# Side-Chain Replacements in a Minibinder Against ComFB

The target was competence protein ComFB from Geotoga petraea.

Target sequence: MLVNIMEKIVDEIYEDILETHEINFCDCPKCREDVKAIVLNEITPKYVSTDKGLAISKAEMMEVQLRIDILDKIVKAIIKVGKSL

Starting minibinder: SLSQKEKEGMLEMRLNRLEAAKTQDEVITTVAAIRYLVRLVGGISRKVLEKAAERIRKVLEKMFPGYVVTVEVVRDKNGQLVIRVEIVPASHQ

Here is the predicted structure of the unmutated complex.
Amino acid sequence: MLVNIMEKIVDEIYEDILETHEINFCDCPKCREDVKAIVLNEITPKYVSTDKGLAISKAEMMEVQLRIDILDKIVKAIIKVGKSL
Amino acid sequence: SLSQKEKEGMLEMRLNRLEAAKTQDEVITTVAAIRYLVRLVGGISRKVLEKAAERIRKVLEKMFPGYVVTVEVVRDKNGQLVIRVEIVPASHQ
């Protein structure tokens, strides 16, 4: 099955941010979709179609600097969505 | 396998960036990055995190006038020391 691994990574980091409750912005289903759309449109997708390709891509995405870069985009998107309400 | 020196250096670099930030959005983004880093690497001592929390609080109070700012070192569900941050408009009393 063809999967964009970046969707999975964004979902993981976004959930981590929500669990902390440190940012007081709207997190309803619509706002969550808007945040994901903004972030995914700003990053290069990475498609994989095999279990081996998925495991390799996940290992590459565990790098601390890469995750911090994605988190930066997510937080900026959360702020943007919250200001437009 | 990050050493304590490496963890503290990564934290210090981001605290310096926080103190140099010029906009509220940069402050929020940098605070989020610091909190994520602390969770991601783990094992930073309470003493180091308390000093970081004080530096974060000072920046937030300066950049968000009219807000109530809380910055604390607490243990999460896994017993790991993390930094909790809340910024609430004073008018929501």
């Amino acid at each position: 099955m063809l999967v964009n691994i970046m969707e999975k990574i964004v979902d993981e980091i976004y959930e981590d941010i929500l669990e902390t409750h440190e940012i007081n912005f709207c997190d309803c289903p619509k706002c969550r979709e808007d945040v994901k759309a903004i972030v995914l449109n700003e990053i290069t997708p990475k498609y994989v179609s095999t279990d081996k390709g998925l495991a390799i891509s996940k290992a590459e995405m565990m790098e601390v600097q890469l995750r911090i870069d994605i988190l930066d985009k997510i937080v900026k998107a959360i702020i943007k969505v919250g200001k437009s309400l | 396998s990050l050493s304590q020196k490496e963890k503290e250096g990564m934290l210090e670099m981001r605290l310096n960036r926080l103190e140099a930030a010029k906009t509220q959005d940069e402050v929020i983004t940098t605070v989020a990055a610091i909190r994520y880093l602390v969770r991601l690497v783990g094992g930073i001592s309470r003493k180091v995190l308390e000093k970081a929390a004080e530096r974060i609080r000072k920046v937030l109070e300066k950049m968000f006038p009219g807000y109530v700012v809380t910055v604390e070192v607490v243990r999460d569900k896994n017993g790991q020391l993390v930094i909790r941050v809340e910024i609430v408009p004073a008018s929501h009393q």

All structures and changes in binding described here were computational predictions, and none was checked by experiment.

## 1. Arg39Gln

The Arg39Gln mutant scored below the starting design, which remained the parent sequence. The replacement removed a positive charge from the binder's second helix and left a shorter, neutral side chain. Neither protein could be placed reliably on the target, so no particular contact explained the decline.

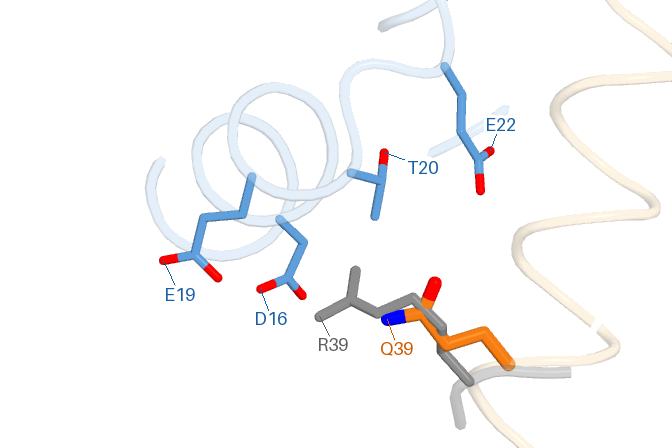
Arg39Gln is shown near target Asp16, Glu19, Thr20 and Glu22, with the old side chain in gray, the new one in orange and target residues in blue. Dashes in these pictures mark polar contacts in a single prediction; the text follows the consensus of the predictions, so the two can differ.

## 2. Ile28Leu/Tyr36Glu

Ile28Leu/Tyr36Glu was predicted to bind more weakly than the parent sequence and was discarded. Both positions lay in helix 2. Leucine merely shifted a branch point, whereas glutamate exchanged an aromatic ring for a negative charge. That was the larger chemical change, but with the binding mode still uncertain, neither could be blamed individually.

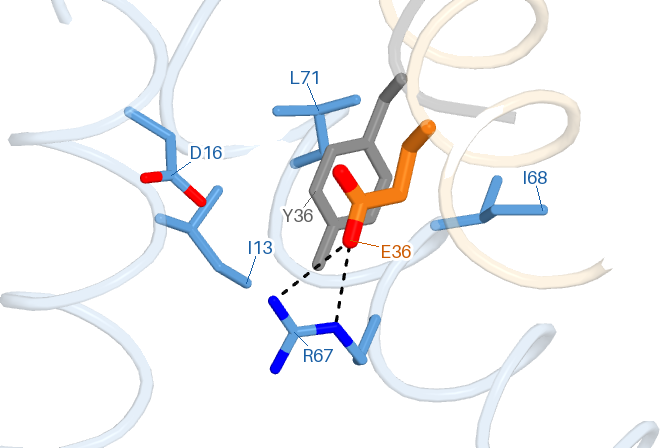
Tyr36Glu is shown with target Ile13, Asp16, Arg67, Ile68 and Leu71.

## 3. Thr29Lys/Arg39His

Thr29Lys/Arg39His was expected to hurt binding, and the parent sequence was retained. The pair added a long, positively charged side chain at one point on helix 2 and removed one at another. Again there was no trustworthy model of the complex from which to read a cause.

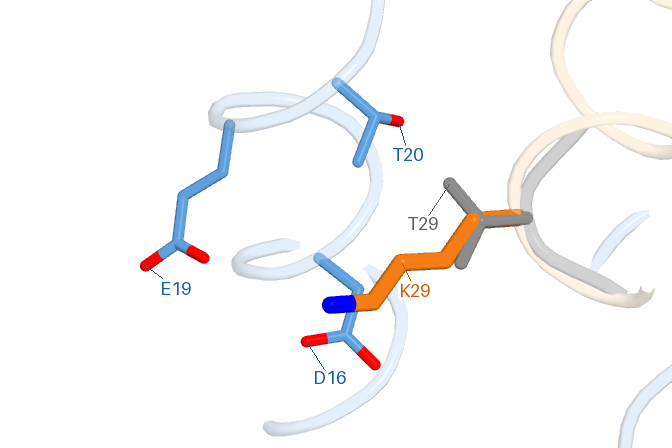
Thr29Lys is shown with target Asp16, Glu19 and Thr20, with the old binder superimposed on the new pose.

## 4. Arg14Asn/Ala33Val

With Arg14Asn/Ala33Val the modelled interface improved greatly, and this mutant became the parent sequence. The binder now took up a defined position, in which its Val33, in helix 2, rested against target Leu71 and Asp72. Asn14, in helix 1, made no persistent contact with the target.

Valine's extra methyl groups plausibly filled space beside the target leucine that alanine could not reach. Removing the arginine might also have helped indirectly, however, and the two effects were not separated.

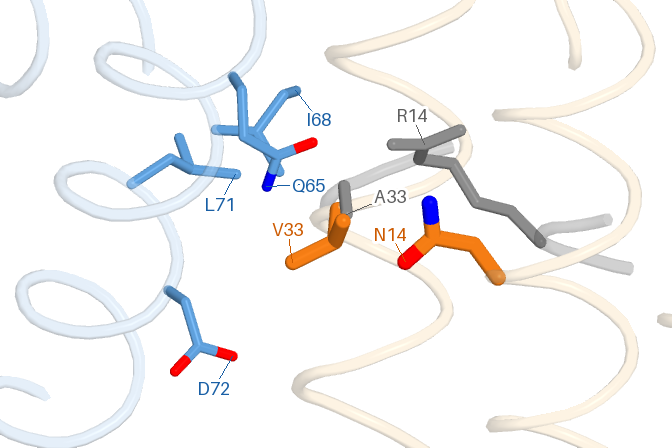
Ala33Val and Arg14Asn are shown with target Gln65, Ile68, Leu71 and Asp72.

## 5. Arg17Pro

The Arg17Pro mutant was expected to be a much weaker binder and was rejected. In the parent sequence, Arg17 of helix 1 formed a salt bridge with target Asp72, despite lying near the like charge of target Lys76. With proline, the binder no longer had a dependable position on the target. Proline cannot form that salt bridge, and it lacks the amide hydrogen that sustains a helix, so both lost charge pairing and backbone distortion were plausible causes.

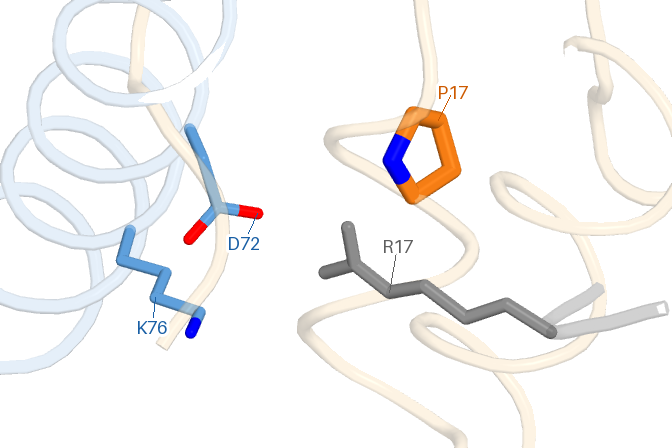
Arg17Pro is shown with target Asp72 and Lys76, with the mutant superimposed on the earlier design's pose.

## 6. Gln24Arg/Val33Ile/Met63Ala/Arg75Glu

Gln24Arg/Val33Ile/Met63Ala/Arg75Glu scored above the parent sequence, and all four replacements were carried forward. Binder positions 24 (helix 2), 63 (helix 3) and 75 (strand 1) had no lasting target contact before or after the change. Ile33 kept valine's contacts with target Leu71 and Asp72 and also reached target Ile68.

Extending a nonpolar side chain across this hydrophobic patch was the most direct explanation, although the other replacements could have contributed through the binder's fold or charge.

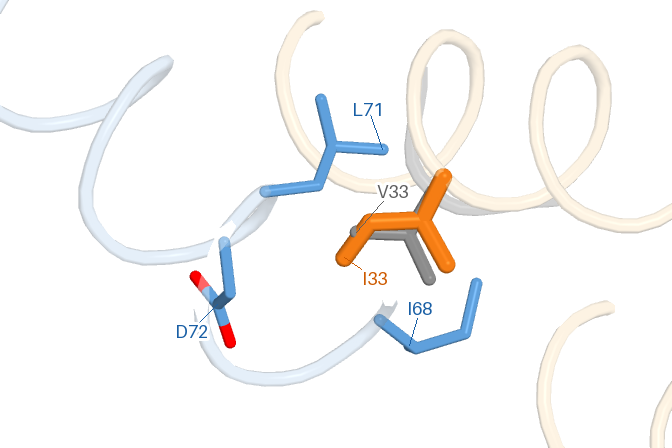
Val33Ile is shown with target Ile68, Leu71 and Asp72.

## 7. Thr29Ser

Thr29Ser caused the modelled interface to deteriorate sharply and was not kept. Binder Thr29 had lain against target Val75 and Lys76, whereas serine touched only Val75. Farther along the helix, binder Tyr36 lost its packing against target Asp16 and Arg67.

Serine retains threonine's hydroxyl but lacks its methyl group. The result therefore suggested that nonpolar bulk at position 29 helped to seat the whole helix.

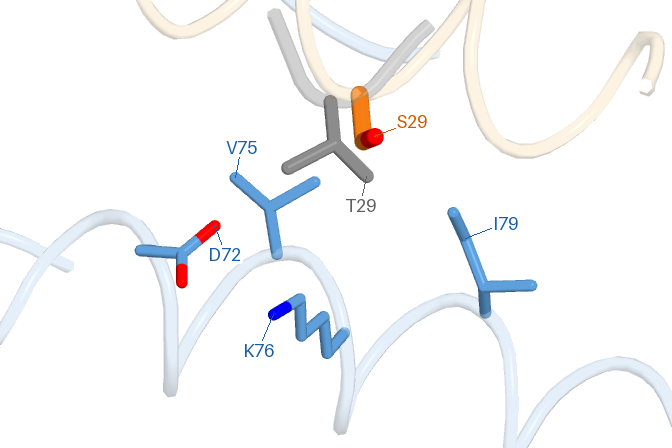
Thr29Ser is shown with target Asp72, Val75, Lys76 and Ile79.

## 8. Met10Gln/Thr29Tyr/Ala32Phe/Arg35His

The mutant Met10Gln/Thr29Tyr/Ala32Phe/Arg35His scored far below the parent sequence and was set aside. Binder Met10 had packed against target Val64, Thr29 against target Val75 and Lys76, and Arg35 against target Glu22. Binder Ala32 had only grazed target Glu22, Ile23, Leu71 and Val75.

No reliable binding mode survived. Aromatic rings at 29 and 32 may have been too large for the space between the helices, but the more polar residue at 10 and the shorter one at 35 could also have contributed.

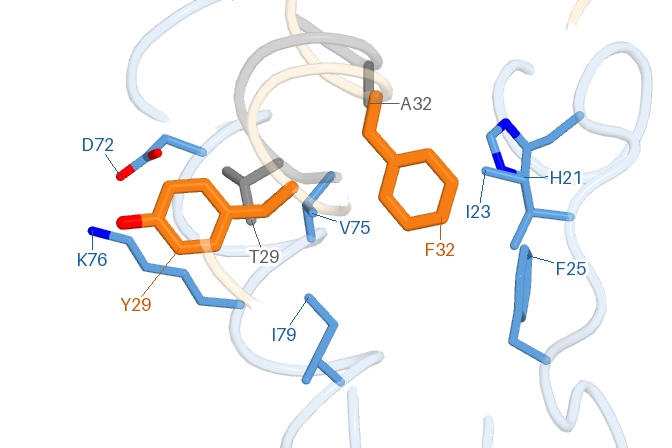
Thr29Tyr and Ala32Phe are shown with target His21, Ile23, Phe25, Asp72, Val75, Lys76 and Ile79.

## 9. Thr29Val

The Thr29Val mutant was predicted to bind more tightly and became the new parent sequence. Valine preserved the contacts with target Val75 and Lys76 and added packing against target Asp72. Elsewhere, binder Ile28 met target Ile23, and binder Arg35 gained a hydrogen bond to the backbone of target Thr20.

Valine has nearly the shape of threonine, with a methyl group in place of the hydroxyl. Taken with the serine result, this implied that the site favored a compact, branched, nonpolar side chain and had no need of the hydroxyl.

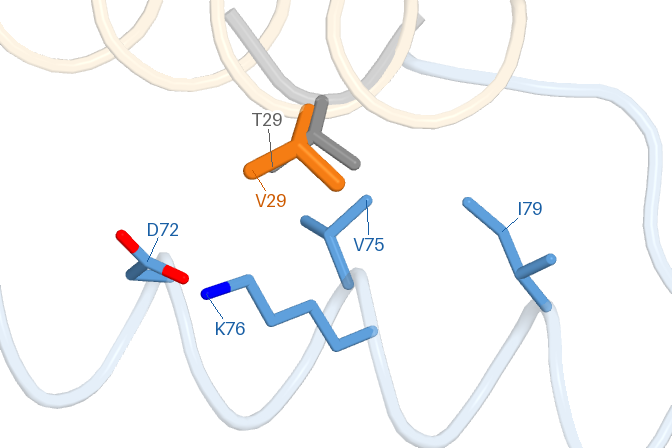
Thr29Val is shown with target Asp72, Val75, Lys76 and Ile79.

## 10. Leu2Ile/Val41Tyr

Leu2Ile/Val41Tyr was expected to hurt binding severely, so the parent sequence stood. Binder Leu2, in the N-terminal loop, and Val41, in helix 2, had both touched target Val64. Tyr41 still did, but Ile2 did not, and binder Met10 lost hold of the same valine. Packing of binder Val29 on target Lys76 and of binder Arg35 on target Glu22 also disappeared.

The bulky tyrosine may have crowded the cluster around Val64 and shifted the helix, although the altered branching at position 2 could not be excluded as a cause.

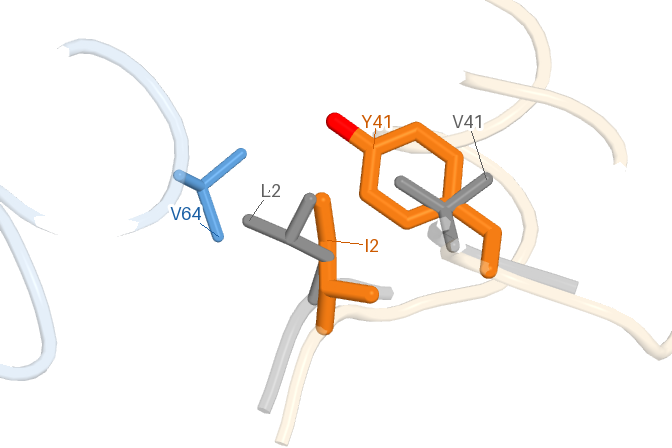
Val41Tyr and Leu2Ile are shown with target Val64.

## 11. Val29Glu/Arg35Asp/Leu37Tyr/Arg39Phe

Much weaker binding was predicted for Val29Glu/Arg35Asp/Leu37Tyr/Arg39Phe, which was discarded. In the parent sequence, Arg35 formed a salt bridge with target Glu22 alongside its hydrogen bond to the Thr20 backbone. Binder Arg39 paired with target Asp16 and Glu22 and leaned on Thr20, while binder Leu37 packed against target Ile68.

The mutant had no well-defined position on the target. It lost both arginines facing an acidic patch, introduced carboxylates near target Glu22 and Asp72, and enlarged residue 37. Any of these changes might have been damaging.

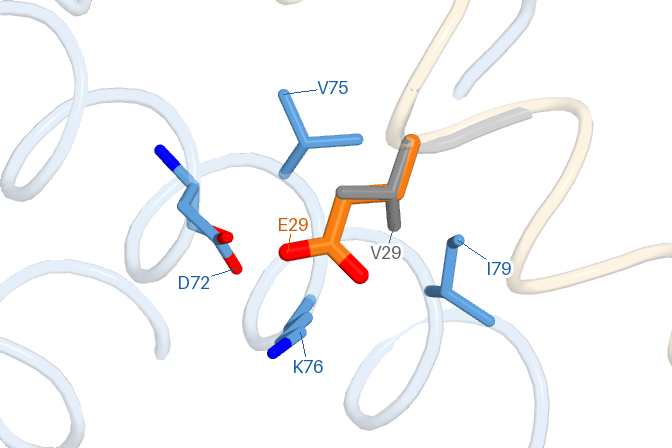
Val29Glu is shown with target Asp72, Val75, Lys76 and Ile79, with the mutant superimposed on the earlier design's pose.

## 12. Asp25Phe/Arg35Lys/Leu37Gln/Leu40Asn

For Asp25Phe/Arg35Lys/Leu37Gln/Leu40Asn, the modelled interface deteriorated greatly, and the parent sequence was kept. Binder Asp25 had touched target Ile79 and formed a salt bridge with target Lys83. Binder Leu37 had covered target Ile68, and Leu40 had lain against target Val64 and Arg67.

The mutant could not be positioned with confidence. Polar amides probably matched the nonpolar surface poorly, and phenylalanine could not pair with Lys83. Lysine kept the charge at 35 but lacked arginine's broad hydrogen-bonding group. Their individual costs remained unknown.

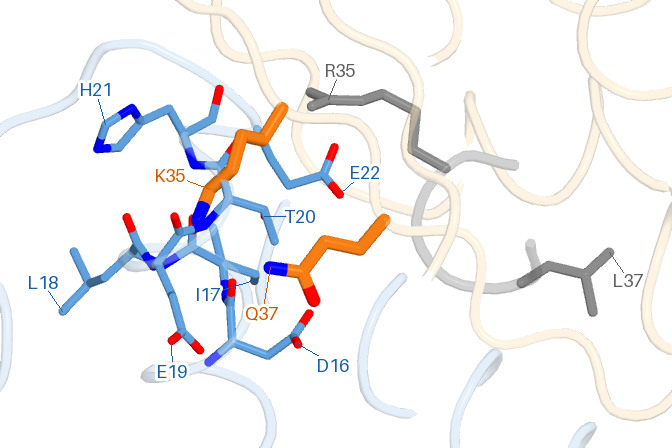
Arg35Lys and Leu37Gln are shown with target residues Asp16 through Glu22, with the mutant superimposed on the earlier design's pose.

## 13. Val29Ile

The Val29Ile mutant was expected to be a weaker binder than the parent sequence and was not adopted. Isoleucine retained contact with target Val75 and Lys76 and reached Ile79, but lost Asp72. The hydrogen bond from binder Arg35 to the backbone of target Thr20 was also lost.

The extra carbon apparently disturbed the seating of the helix. The same replacement had accompanied a gain at position 33, which suggested that the useful size depended on the room available at each site.

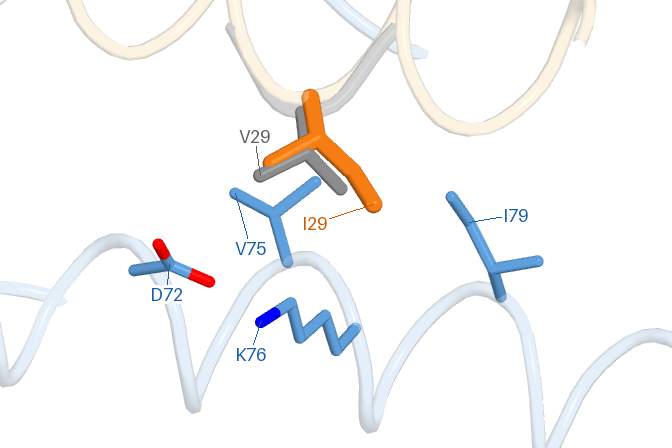
Val29Ile is shown with target Asp72, Val75, Lys76 and Ile79.

## 14. Arg17Asn/Val29Ile/Ala32Val/Arg39Ile

Arg17Asn/Val29Ile/Ala32Val/Arg39Ile scored well below the parent sequence, a large loss, and was rejected. The replacements removed the binder arginines that had paired with target Asp72, Asp16 and Glu22, and enlarged both Val29 and Ala32 where they met target Val75.

The binding mode became uncertain. Because Val29Ile alone had cost less and left a defined complex, lost salt bridges or crowding at position 32 probably added to the damage.

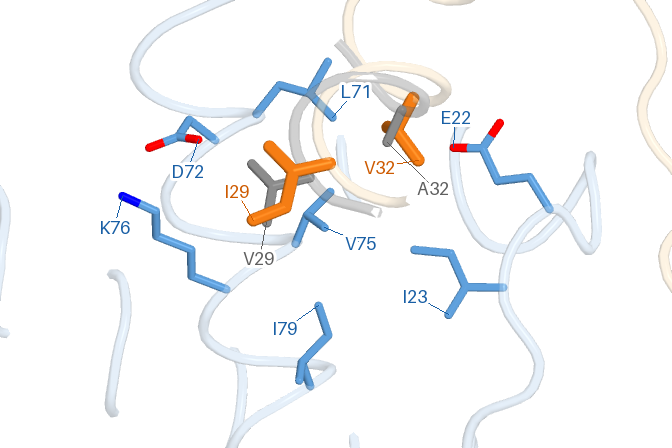
Val29Ile and Ala32Val are shown with target Glu22, Ile23, Leu71, Asp72, Val75, Lys76 and Ile79.

## 15. Asp25Trp/Tyr36Met

The Asp25Trp/Tyr36Met mutant was predicted to bind far more weakly, leaving the parent sequence unchanged. Binder Tyr36 had occupied a central site among target Ile13, Asp16, Arg67, Ile68 and Leu71, and binder Asp25 had paired with target Lys83.

No convincing placement remained. Flexible methionine may have been a poor substitute for the broad, rigid ring, while tryptophan removed the charge at 25 and added considerable bulk. Either could have accounted for the loss.

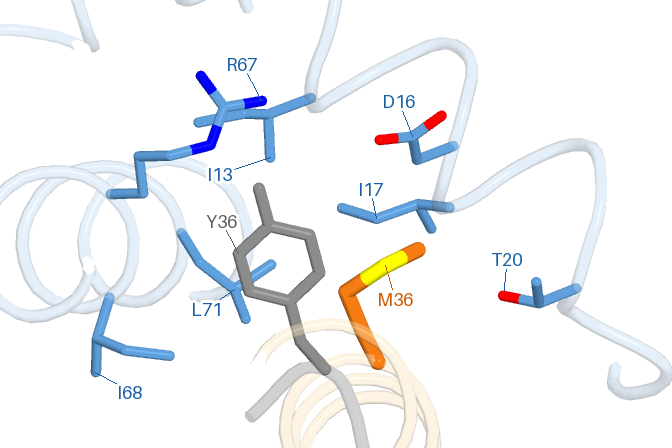
Tyr36Met is shown with target Ile13, Asp16, Ile17, Thr20, Arg67, Ile68 and Leu71.

## 16. Leu40Tyr

Leu40Tyr left predicted binding essentially unchanged, and the parent sequence kept its leucine. Tyrosine maintained the packing against target Val64 and Arg67 and added hydrogen bonds to target Glu63 and Arg67. Binder Leu2 moved from target Val64 to Glu60, and binder Glu6 met target Met61.

At the other end of the interface, binder Ile28 lost contact with target Ile23, and binder Ala32 with target Val75. The gains and losses appeared to cancel, illustrating that new hydrogen bonds need not improve an interface as a whole.

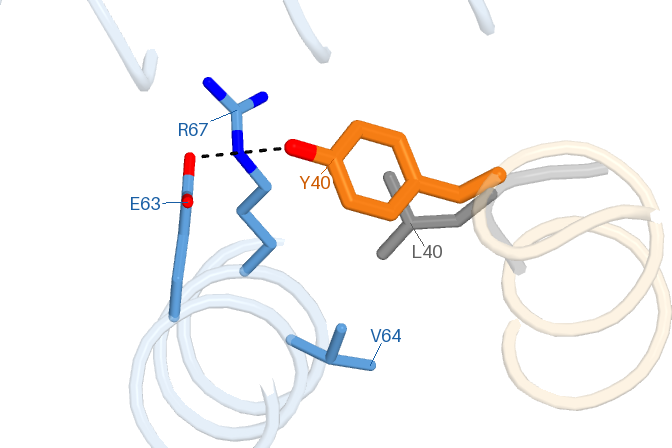
Leu40Tyr is shown with target Glu63, Val64 and Arg67.

## 17. Leu37His/Arg39His

Leu37His/Arg39His was expected to yield a far weaker binder and was dropped. Binder Leu37 had packed against target Ile68, and Arg39 had formed salt bridges with target Asp16 and Glu22. The mutant had no reliable binding mode. Histidine is more polar than leucine, and both shorter than arginine and mostly uncharged at neutral pH, so it probably served neither role well.

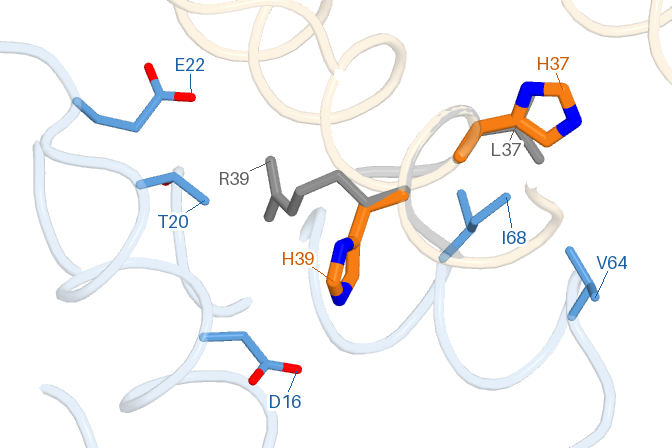
Arg39His and Leu37His are shown with target Asp16, Thr20, Glu22, Val64 and Ile68.

## The resulting design and the preferences of ComFB

The best design was mutant 9, which carried Arg14Asn/Gln24Arg/Thr29Val/Ala33Ile/Met63Ala/Arg75Glu relative to the starting sequence. It scored far above that sequence, and its interface was modelled with confidence.

Final sequence: SLSQKEKEGMLEMNLNRLEAAKTRDEVIVTVAIIRYLVRLVGGISRKVLEKAAERIRKVLEKAFPGYVVTVEVVEDKNGQLVIRVEIVPASHQ

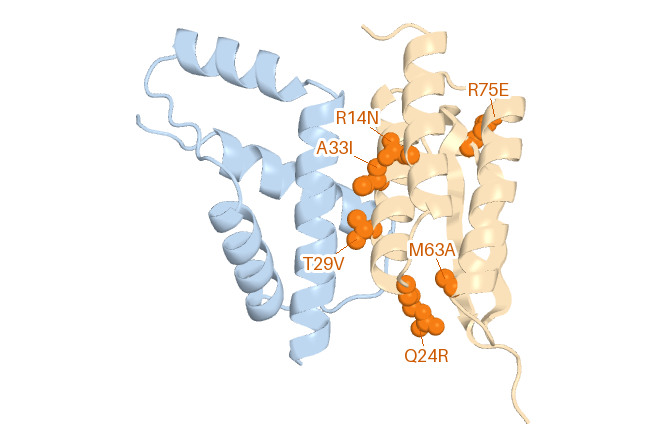
The final complex is shown with the target in pale blue, the binder in pale orange and the side chains that differ from the start as orange spheres.

The predictions favored a binder whose second helix laid closely fitted nonpolar side chains along target Val64, Ile68, Leu71, Val75 and Ile79. The clearest preference was at binder position 29, where valine outperformed both threonine and the larger isoleucine, and serine fared much worse than threonine. The best design also had isoleucine at 28 and 33, a small alanine at 32, an aromatic tyrosine at 36 and leucine at 37. Binder Leu2, Met10, Leu40 and Val41 gathered around target Val64, and position 40 also tolerated tyrosine.

Around this core, the models favored complementary charges: binder Arg35 and Arg39 toward the acidic patch of target Asp16 and Glu22, Arg17 toward target Asp72, and Asp25 toward target Lys83. They argued against proline at 17, loss of these charges, polar residues at 37, and added bulk at 29, 32 or 41. Apart from the results at 17, 29 and 40 and the loss of Arg39, this guidance rested on combined replacements and modelled contacts, and was correspondingly less certain.